Engineering a Nanobody Against a Bastillevirus tRNA Methyltransferase

The nanobody covered a largely hydrophobic surface on the tRNA (cytosine34-2-O-)-methyltransferase of Bastillevirus, formed by a helix, the loop following it and the neighboring strands. All structures and binding effects described here came from computation rather than measurement.

Target sequence: MAGRDEIKNLTWQEAKEYMRRGKIVRHDSWSGYQNLWIMTGSEIAKQFSWGFGEMVGEPYIQDTYVYQDKKNRIHFGKKPPKSLRKDNDWIVCGTWTDKR

Starting nanobody sequence: QVQLVESGGGLVQAGGSLRLSCAASGRISDDWIMGWFRQAPGKERESVAAIFLALGITHYADSVKGRFTISRDNSKNTVYLQMNSLKPEDTAVYYCAARRLFGGPPKGEFPYWGQGTQVTVSS

Here is the predicted structure of the unmutated complex.
Amino acid sequence: MAGRDEIKNLTWQEAKEYMRRGKIVRHDSWSGYQNLWIMTGSEIAKQFSWGFGEMVGEPYIQDTYVYQDKKNRIHFGKKPPKSLRKDNDWIVCGTWTDKR
Amino acid sequence: QVQLVESGGGLVQAGGSLRLSCAASGRISDDWIMGWFRQAPGKERESVAAIFLALGITHYADSVKGRFTISRDNSKNTVYLQMNSLKPEDTAVYYCAARRLFGGPPKGEFPYWGQGTQVTVSS
Repeated sequence: MAGRDEIKNLTWQEAKEYMRRGKIVRHDSWSGYQNLWIMTGSEIAKQFSWGFGEMVGEPYIQDTYVYQDKKNRIHFGKKPPKSLRKDNDWIVCGTWTDKR
Repeated sequence: QVQLVESGGGLVQAGGSLRLSCAASGRISDDWIMGWFRQAPGKERESVAAIFLALGITHYADSVKGRFTISRDNSKNTVYLQMNSLKPEDTAVYYCAARRLFGGPPKGEFPYWGQGTQVTVSS
């Protein structure tokens, strides 16, 4: 067994659990910049409120999927295709704060 | 590079309505924030409203809450400001501005600005 802290061969449900704990995941078929994580609503509110002051009495902001594509573009609110959600080929590849 | 063009300003009586538009001529993706600012003569520029395009999350200045609505055109790179129940105090040049949520200036600066459109509310 490798002496690394590699967490792999996850189902989609297990990958989601790791993402809720602040981890970044990828599917084994992905390459380059392709990563997926969950950004909390409070983190979104913080980033959004820069330039407008603090949000006061703001509505609840849901935790949201964040996908980084092959070209390093950021997408919000999309799940991976169903075909990728039915296997056990998910891998933990970092902590989302480490990407910042 | 992104360029922003405002339109829809004009003269309106108090209690009236106007709809401002901001069209982007570059590529705006869902990870962008677009907002409206205004500046009255002799006053500092102030924030009015903002929208995070990916999630439709909005923010409003207290002075305009309940009267103004920011929205986007899903099929175009256009953001709107619907201004209802206008007051003389809303008289200003209105500016559209844009920034990315990630990878932009860390202090919430808006690097892209339109040239402004005048809104004048008469009593």

Residues are numbered sequentially along each chain, not by an antibody convention. In the starting model, F48 of the target helix was surrounded by binder I33, A50, F52, I57 and H59. Target F76, on a strand, met binder F52, A54, L101 and F102. The target had an F52 of its own, in the loop, which rested against binder F37, S47, A50 and F110.

Each trial made one or two replacements in the binder's complementarity-determining regions (CDRs). The variant was compared with the baseline, meaning the best design up to that point.

1. The binder bearing A to R at position 50 and T to A at position 58, both in CDR2, was predicted to underperform the baseline. A50 had fitted against target F48 and F52, whereas T58 had only grazed F48. The variant could not be placed reliably on the target. A long, charged arginine probably suited the space between two aromatic rings poorly, although the two replacements were not tested separately.

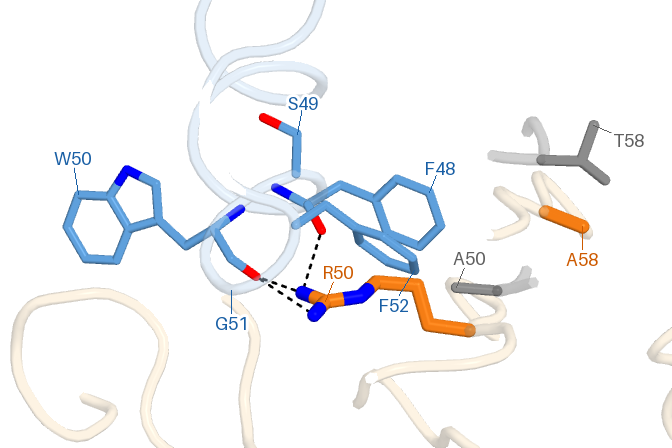
A to R at position 50 and T to A at position 58 near target F48, W50 and F52, with old side chains in gray, new ones in orange and target residues in blue. Here and below, any dashes link polar atoms that lie close in one sampled model; the text follows the consensus of the predictions, so the two can differ.

2. The computed verdict on L to H at position 101, in CDR3, was reduced binding. The leucine had lain against target Q47 and F76, and no dependable model of the new complex emerged. Histidine is considerably more polar than leucine, so it was likely a poorer partner for this mostly nonpolar patch.

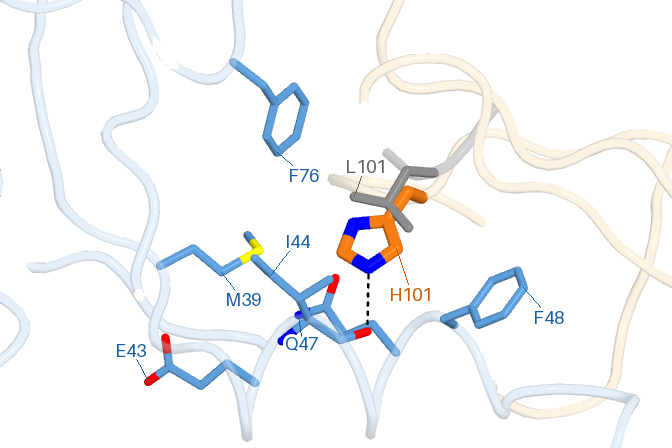
L to H at position 101, with target M39, I44, Q47, F48 and F76.

3. With A to L at position 50, the binder's predicted hold on the target was weaker. Leucine preserved the nonpolar character of the alanine beside target F48 and F52, yet the variant's binding geometry was uncertain. Its extra bulk may have been hard to accommodate among the existing neighbors, which included the binder's own F52.

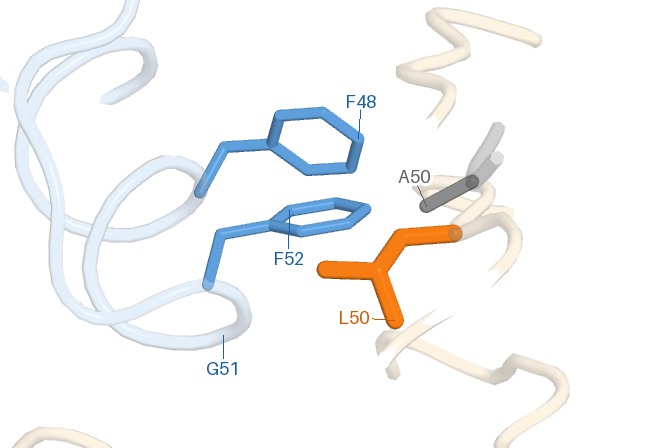
A to L at position 50, beside target F48, G51 and F52.

4. The variant with D to I at position 31, in CDR1, was compared with the baseline, and its predicted binding was worse. The aspartate had made only glancing contact with target I74 and F76. Isoleucine might seem a natural match for those residues, but the variant had no well-defined position on the target, and the contacts did not explain the loss.

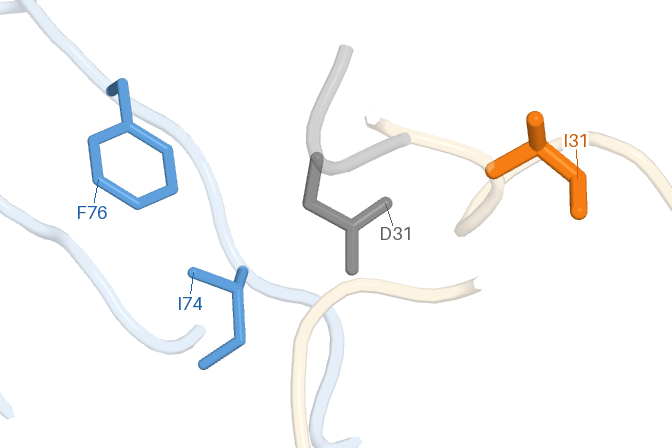
D to I at position 31 near target I74 and F76, with the variant superimposed on the baseline.

5. The binder bearing R to K at position 27 and I to Y at position 57 was predicted to perform like the baseline. In CDR1, R27 had been close to the similarly charged target R73, while lysine made no lasting contact. In CDR2, tyrosine met target F48 and I61 just as isoleucine had. Easing a possible repulsion while enlarging a contact residue gave no net benefit, so the starting design remained the baseline.

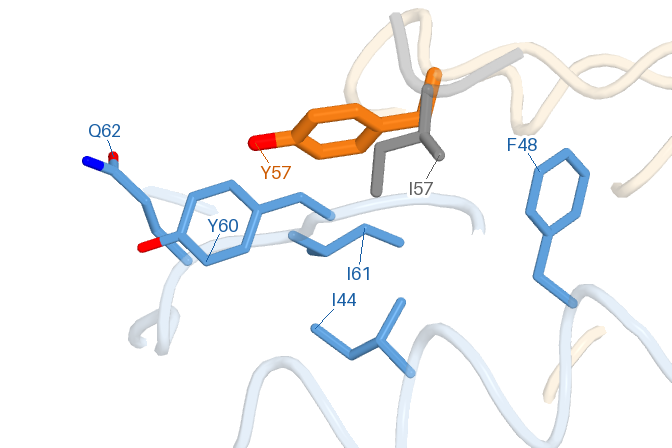
I to Y at position 57, with target I44, F48 and I61.

6. For P to D at position 105, in CDR3, the prediction was improved binding. Proline had no persistent contact with the target, and aspartate only brushed target W50. The new interactions appeared elsewhere: binder H59 met target S49, binder K65 met target V56, and binder Y60 formed a backbone-to-backbone hydrogen bond with V56. Removing the constraint of the proline ring may have let the binder settle differently. This variant became the baseline.

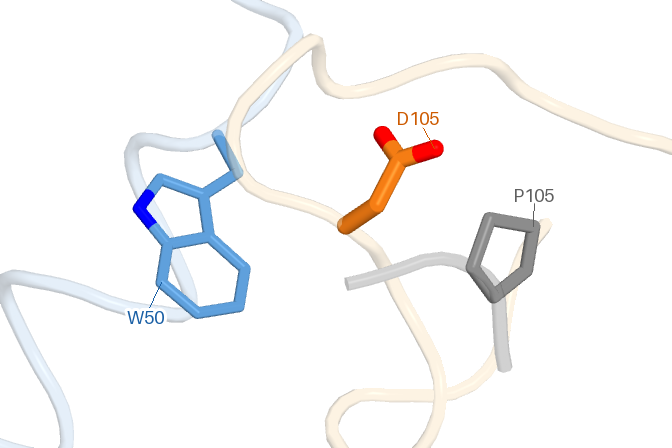
P to D at position 105 near target W50, with the earlier binder superimposed on the variant.

7. With I to V at position 33, in CDR1, and L to F at position 101, the binder's modelled hold was stronger. Valine kept the contact with target F48 but gave up one with target F52. Phenylalanine retained the leucine's contacts with target M39, Q47, F48 and F76, reached I44 as well, and made a backbone hydrogen bond to Q47. The backbones of binder G103 and target R100 also paired, although the H59, Y60 and K65 interactions gained in trial 6 disappeared. The larger ring plausibly filled the hydrophobic patch better, but this trial alone could not assign the credit. Both replacements were carried forward.

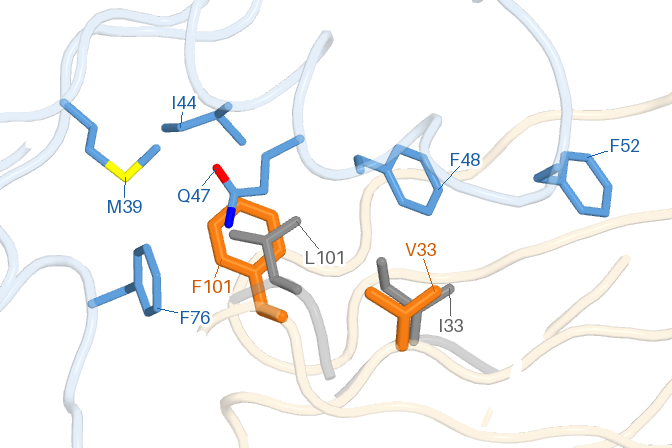
L to F at position 101 and I to V at position 33, among target M39, I44, Q47, F48, F52 and F76.

8. The variant with F to D at position 102 and D to I at position 105, both in CDR3, was set against the baseline, and its computed binding was far worse. F102 had nestled among target W37, M39, V66, I74, F76 and K99, whereas aspartate merely skimmed Q47 and W50. Isoleucine at 105 lost the light contact with W50, and the hydrogen bonds from binder F101 and G103 vanished. Removing the ring from a hydrophobic pocket was a likely cause, though both replacements could have contributed.

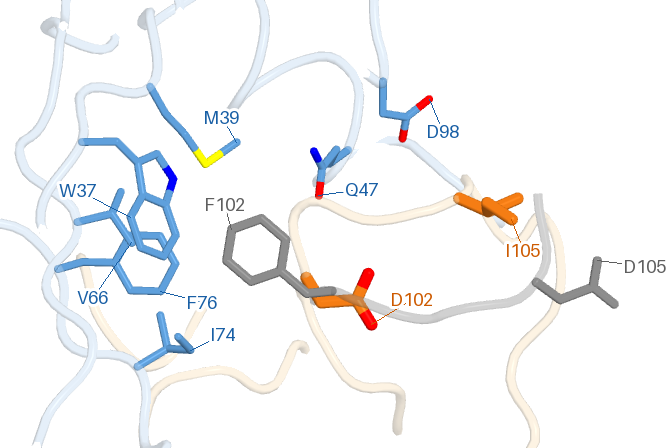
F to D at position 102 and D to I at position 105, with target W37, M39, V66, I74 and F76.

9. The binder bearing I to F at position 57 and F to S at position 101 was predicted to fall far short of the baseline. I57 had touched target F48 and I61, and F101 had spanned the patch between the target's helix and strands. No convincing arrangement was found for the variant. Small, polar serine presumably left that patch uncovered, but a cost from the ring at 57 could not be excluded.

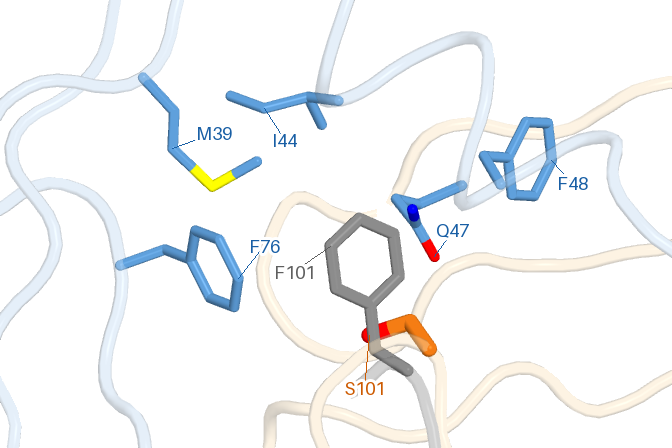
F to S at position 101, with target M39, I44, Q47, F48 and F76.

10. The computed verdict on S to N at position 29, in CDR1, was essentially unchanged binding. Neither residue engaged the target consistently, so exchanging one small polar side chain for another apparently mattered little. Serine was retained.

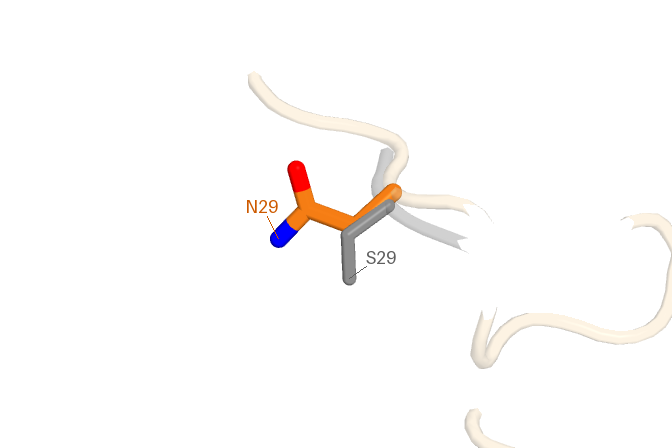
S to N at position 29, with no target residue near enough to be drawn.

11. With F to L at position 101, the binder's predicted hold was weaker. Leucine still met target Q47, F48 and F76, but lost M39, I44 and the hydrogen bond to Q47. The bond between binder G103 and target R100 also went, and a new contact between binder D31 and target F76 did not compensate. Because V33 stayed in place, this reversal isolated a benefit from phenylalanine, probably owed to its broader nonpolar surface.

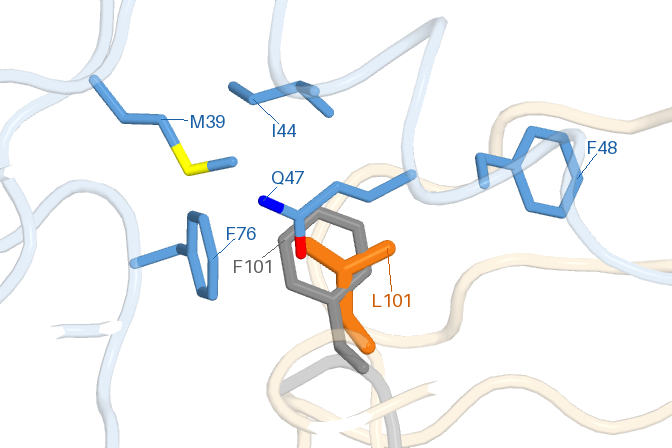
F to L at position 101, beside target M39, I44, Q47, F48 and F76.

12. The variant with G to E at position 103, in CDR3, was compared with the baseline, and its predicted binding was about equivalent. Glutamate lightly touched target Q47, and the glycine's backbone bond to target R100 was lost. Binder F102 traded target W37 and V66 for W96, while binder D31 left target I74. The bond to R100 thus seemed dispensable, but with no gain the glycine was kept.

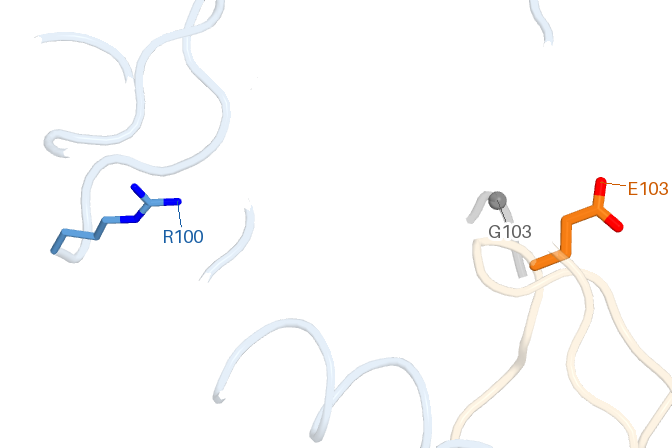
G to E at position 103, near target R100.

13. The binder bearing I to L at position 51, in CDR2, performed like the baseline in the prediction. Both isomers made only marginal contact with target F48, so the branching of this side chain appeared unimportant to the interface. The replacement was not adopted.

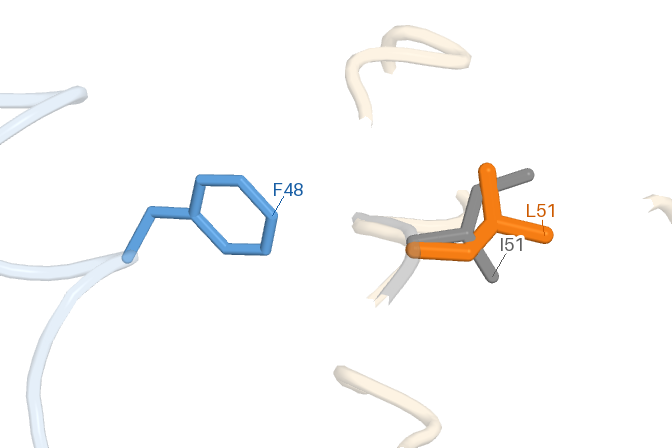
I to L at position 51, near target F48.

14. For T to S at position 58, the prediction was little change in binding. Serine grazed target F48, as threonine had, and also P59. Backbone hydrogen bonds appeared between binder Y60 and target V56 and between binder G103 and target K99, and binder F102 reached target W96. These additions brought no clear advantage, a reminder that more contacts in a model need not mean a better design. Threonine stayed.

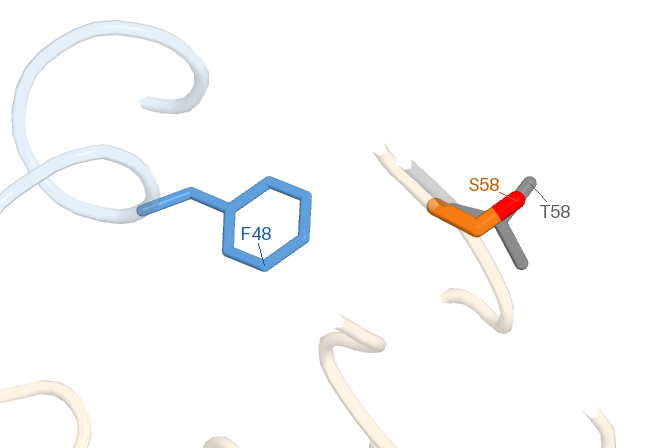
T to S at position 58, beside target F48.

15. With F to D at position 102 alone, the binder's computed hold was weaker. The ring's extensive packing gave way to slight contacts with target Q47, I74 and R100, and binder G103 lost its backbone bond. A short, charged side chain was presumably unable to fill the hydrophobic pocket. The decline was smaller than in trial 8, suggesting that isoleucine at 105 had added to the damage there.

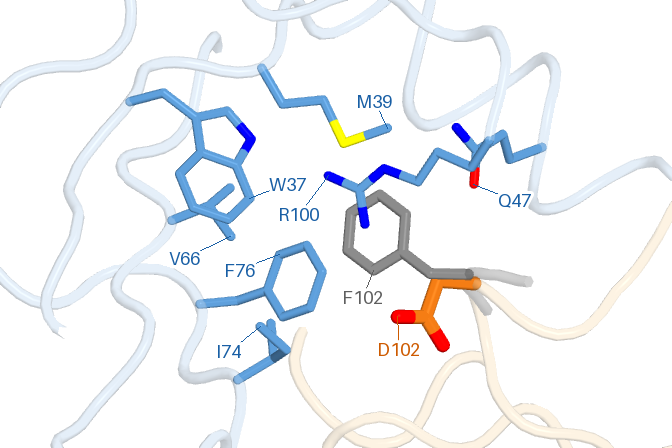
F to D at position 102, among target W37, M39, V66, I74 and F76.

16. The variant with F to D at position 101 was weighed against the baseline, and its predicted binding was far worse. The ring had covered target M39, I44, Q47, F48 and F76, and without it no reliable complex was obtained. Burying a carboxylate there would strip it of water without supplying an opposite charge, a likely penalty on top of the lost packing.

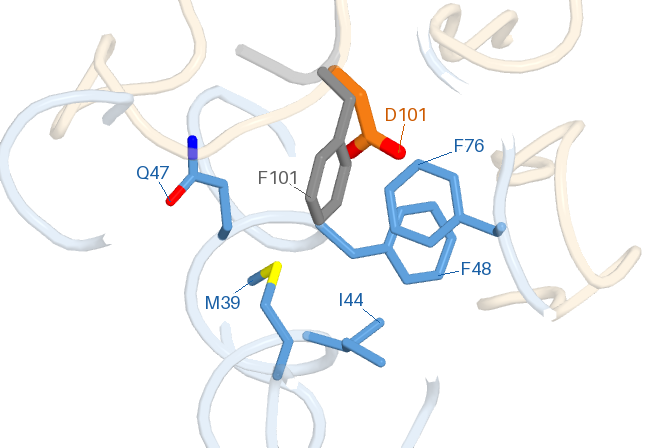
F to D at position 101 near target M39, I44, Q47, F48 and F76, with the variant superimposed on the baseline.

17. The binder bearing P to A at position 106, in CDR3, was predicted to underperform the baseline. Proline had only brushed target W50, and alanine made no lasting contact. Farther away, binder S47 lost its hydrogen bond to the backbone of target F52, and binder F102 gained target Q47 but lost W37 and V66. Unlike the proline at 105, this one may have held the loop in a useful shape.

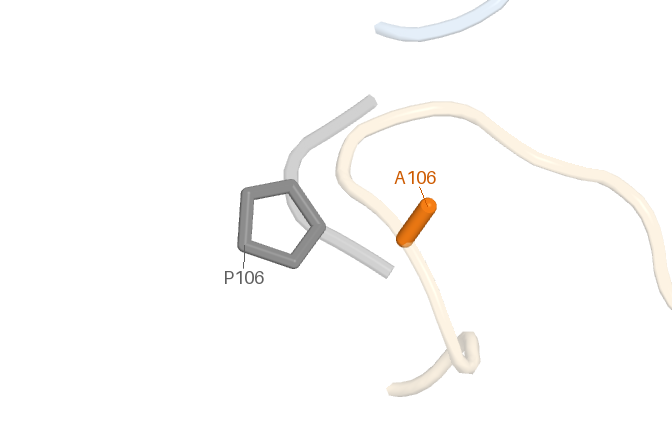
P to A at position 106, with the earlier binder superimposed on the variant and no target residue near enough to be drawn.

18. The computed verdict on A to L at position 50 together with F to L at position 52, both in CDR2, was roughly unchanged binding. L50 kept target F48 and F52 and added S49, while L52 kept target F48 and F76 but lost I44. Binder D31 gained a hydrogen bond to the backbone of target I74, binder L55 left target I44, and binder F102 exchanged target V66 and F76 for Q47 and W96. The smaller residue at 52 may have made room for the leucine that was unfavorable in trial 3, although the baseline had also changed since then. Neither replacement was kept.

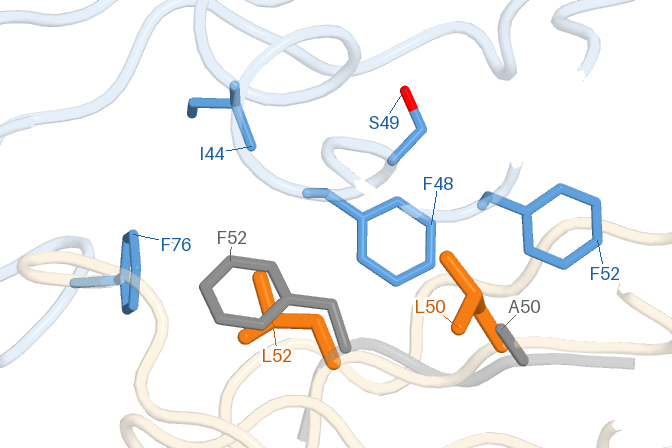
F to L at position 52 and A to L at position 50, with target I44, F48, S49, F52 and F76.

The best design was the one reached in trial 7, carrying I to V at position 33, L to F at position 101 and P to D at position 105. Its predicted binding was far better than that of the starting nanobody, and its interface was modelled with moderate confidence.

Final nanobody sequence: QVQLVESGGGLVQAGGSLRLSCAASGRISDDWVMGWFRQAPGKERESVAAIFLALGITHYADSVKGRFTISRDNSKNTVYLQMNSLKPEDTAVYYCAARRFFGGDPKGEFPYWGQGTQVTVSS

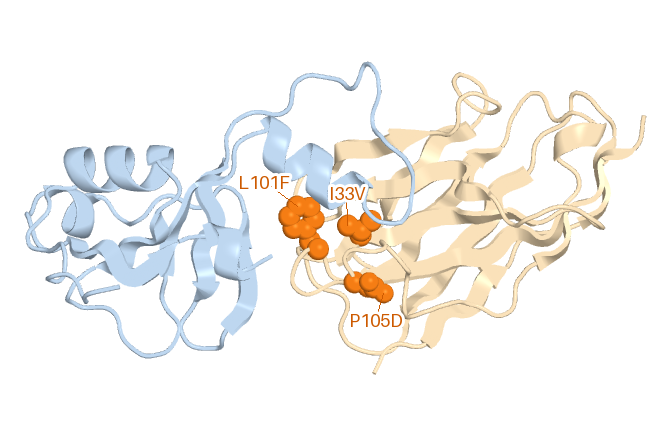
The whole final complex, with the target in pale blue, the binder in pale orange and the side chains that differ from the start as orange spheres.

Against this target, the predictions favored large hydrophobic rings at binder positions 101 and 102. F101 covered target M39, I44, Q47, F48 and F76, and F102 occupied the adjoining pocket around W37, V66 and I74. Leucine at 101 was less effective, histidine fared worse than leucine, and aspartate was unfavorable at both positions. Farther along CDR3, the predictions preferred aspartate to proline at 105 but proline to alanine at 106, probably through loop shape.

Binder V33, A50, F52, I57 and H59 enclosed target F48, while framework F37 and S47 received target F52. Binder R99 and G108 added hydrogen bonds to the target backbone, though neither was varied. At position 50, alanine was the safest choice, since a larger residue was tolerated only in a variant that also had a smaller one at 52. Conservative replacements at 29, 51 and 58 offered no clear gain. Overall, the predictions favored covering the target's aromatic surface with closely fitting nonpolar side chains, while avoiding buried charge, crowding at 50 and loss of the proline at 106.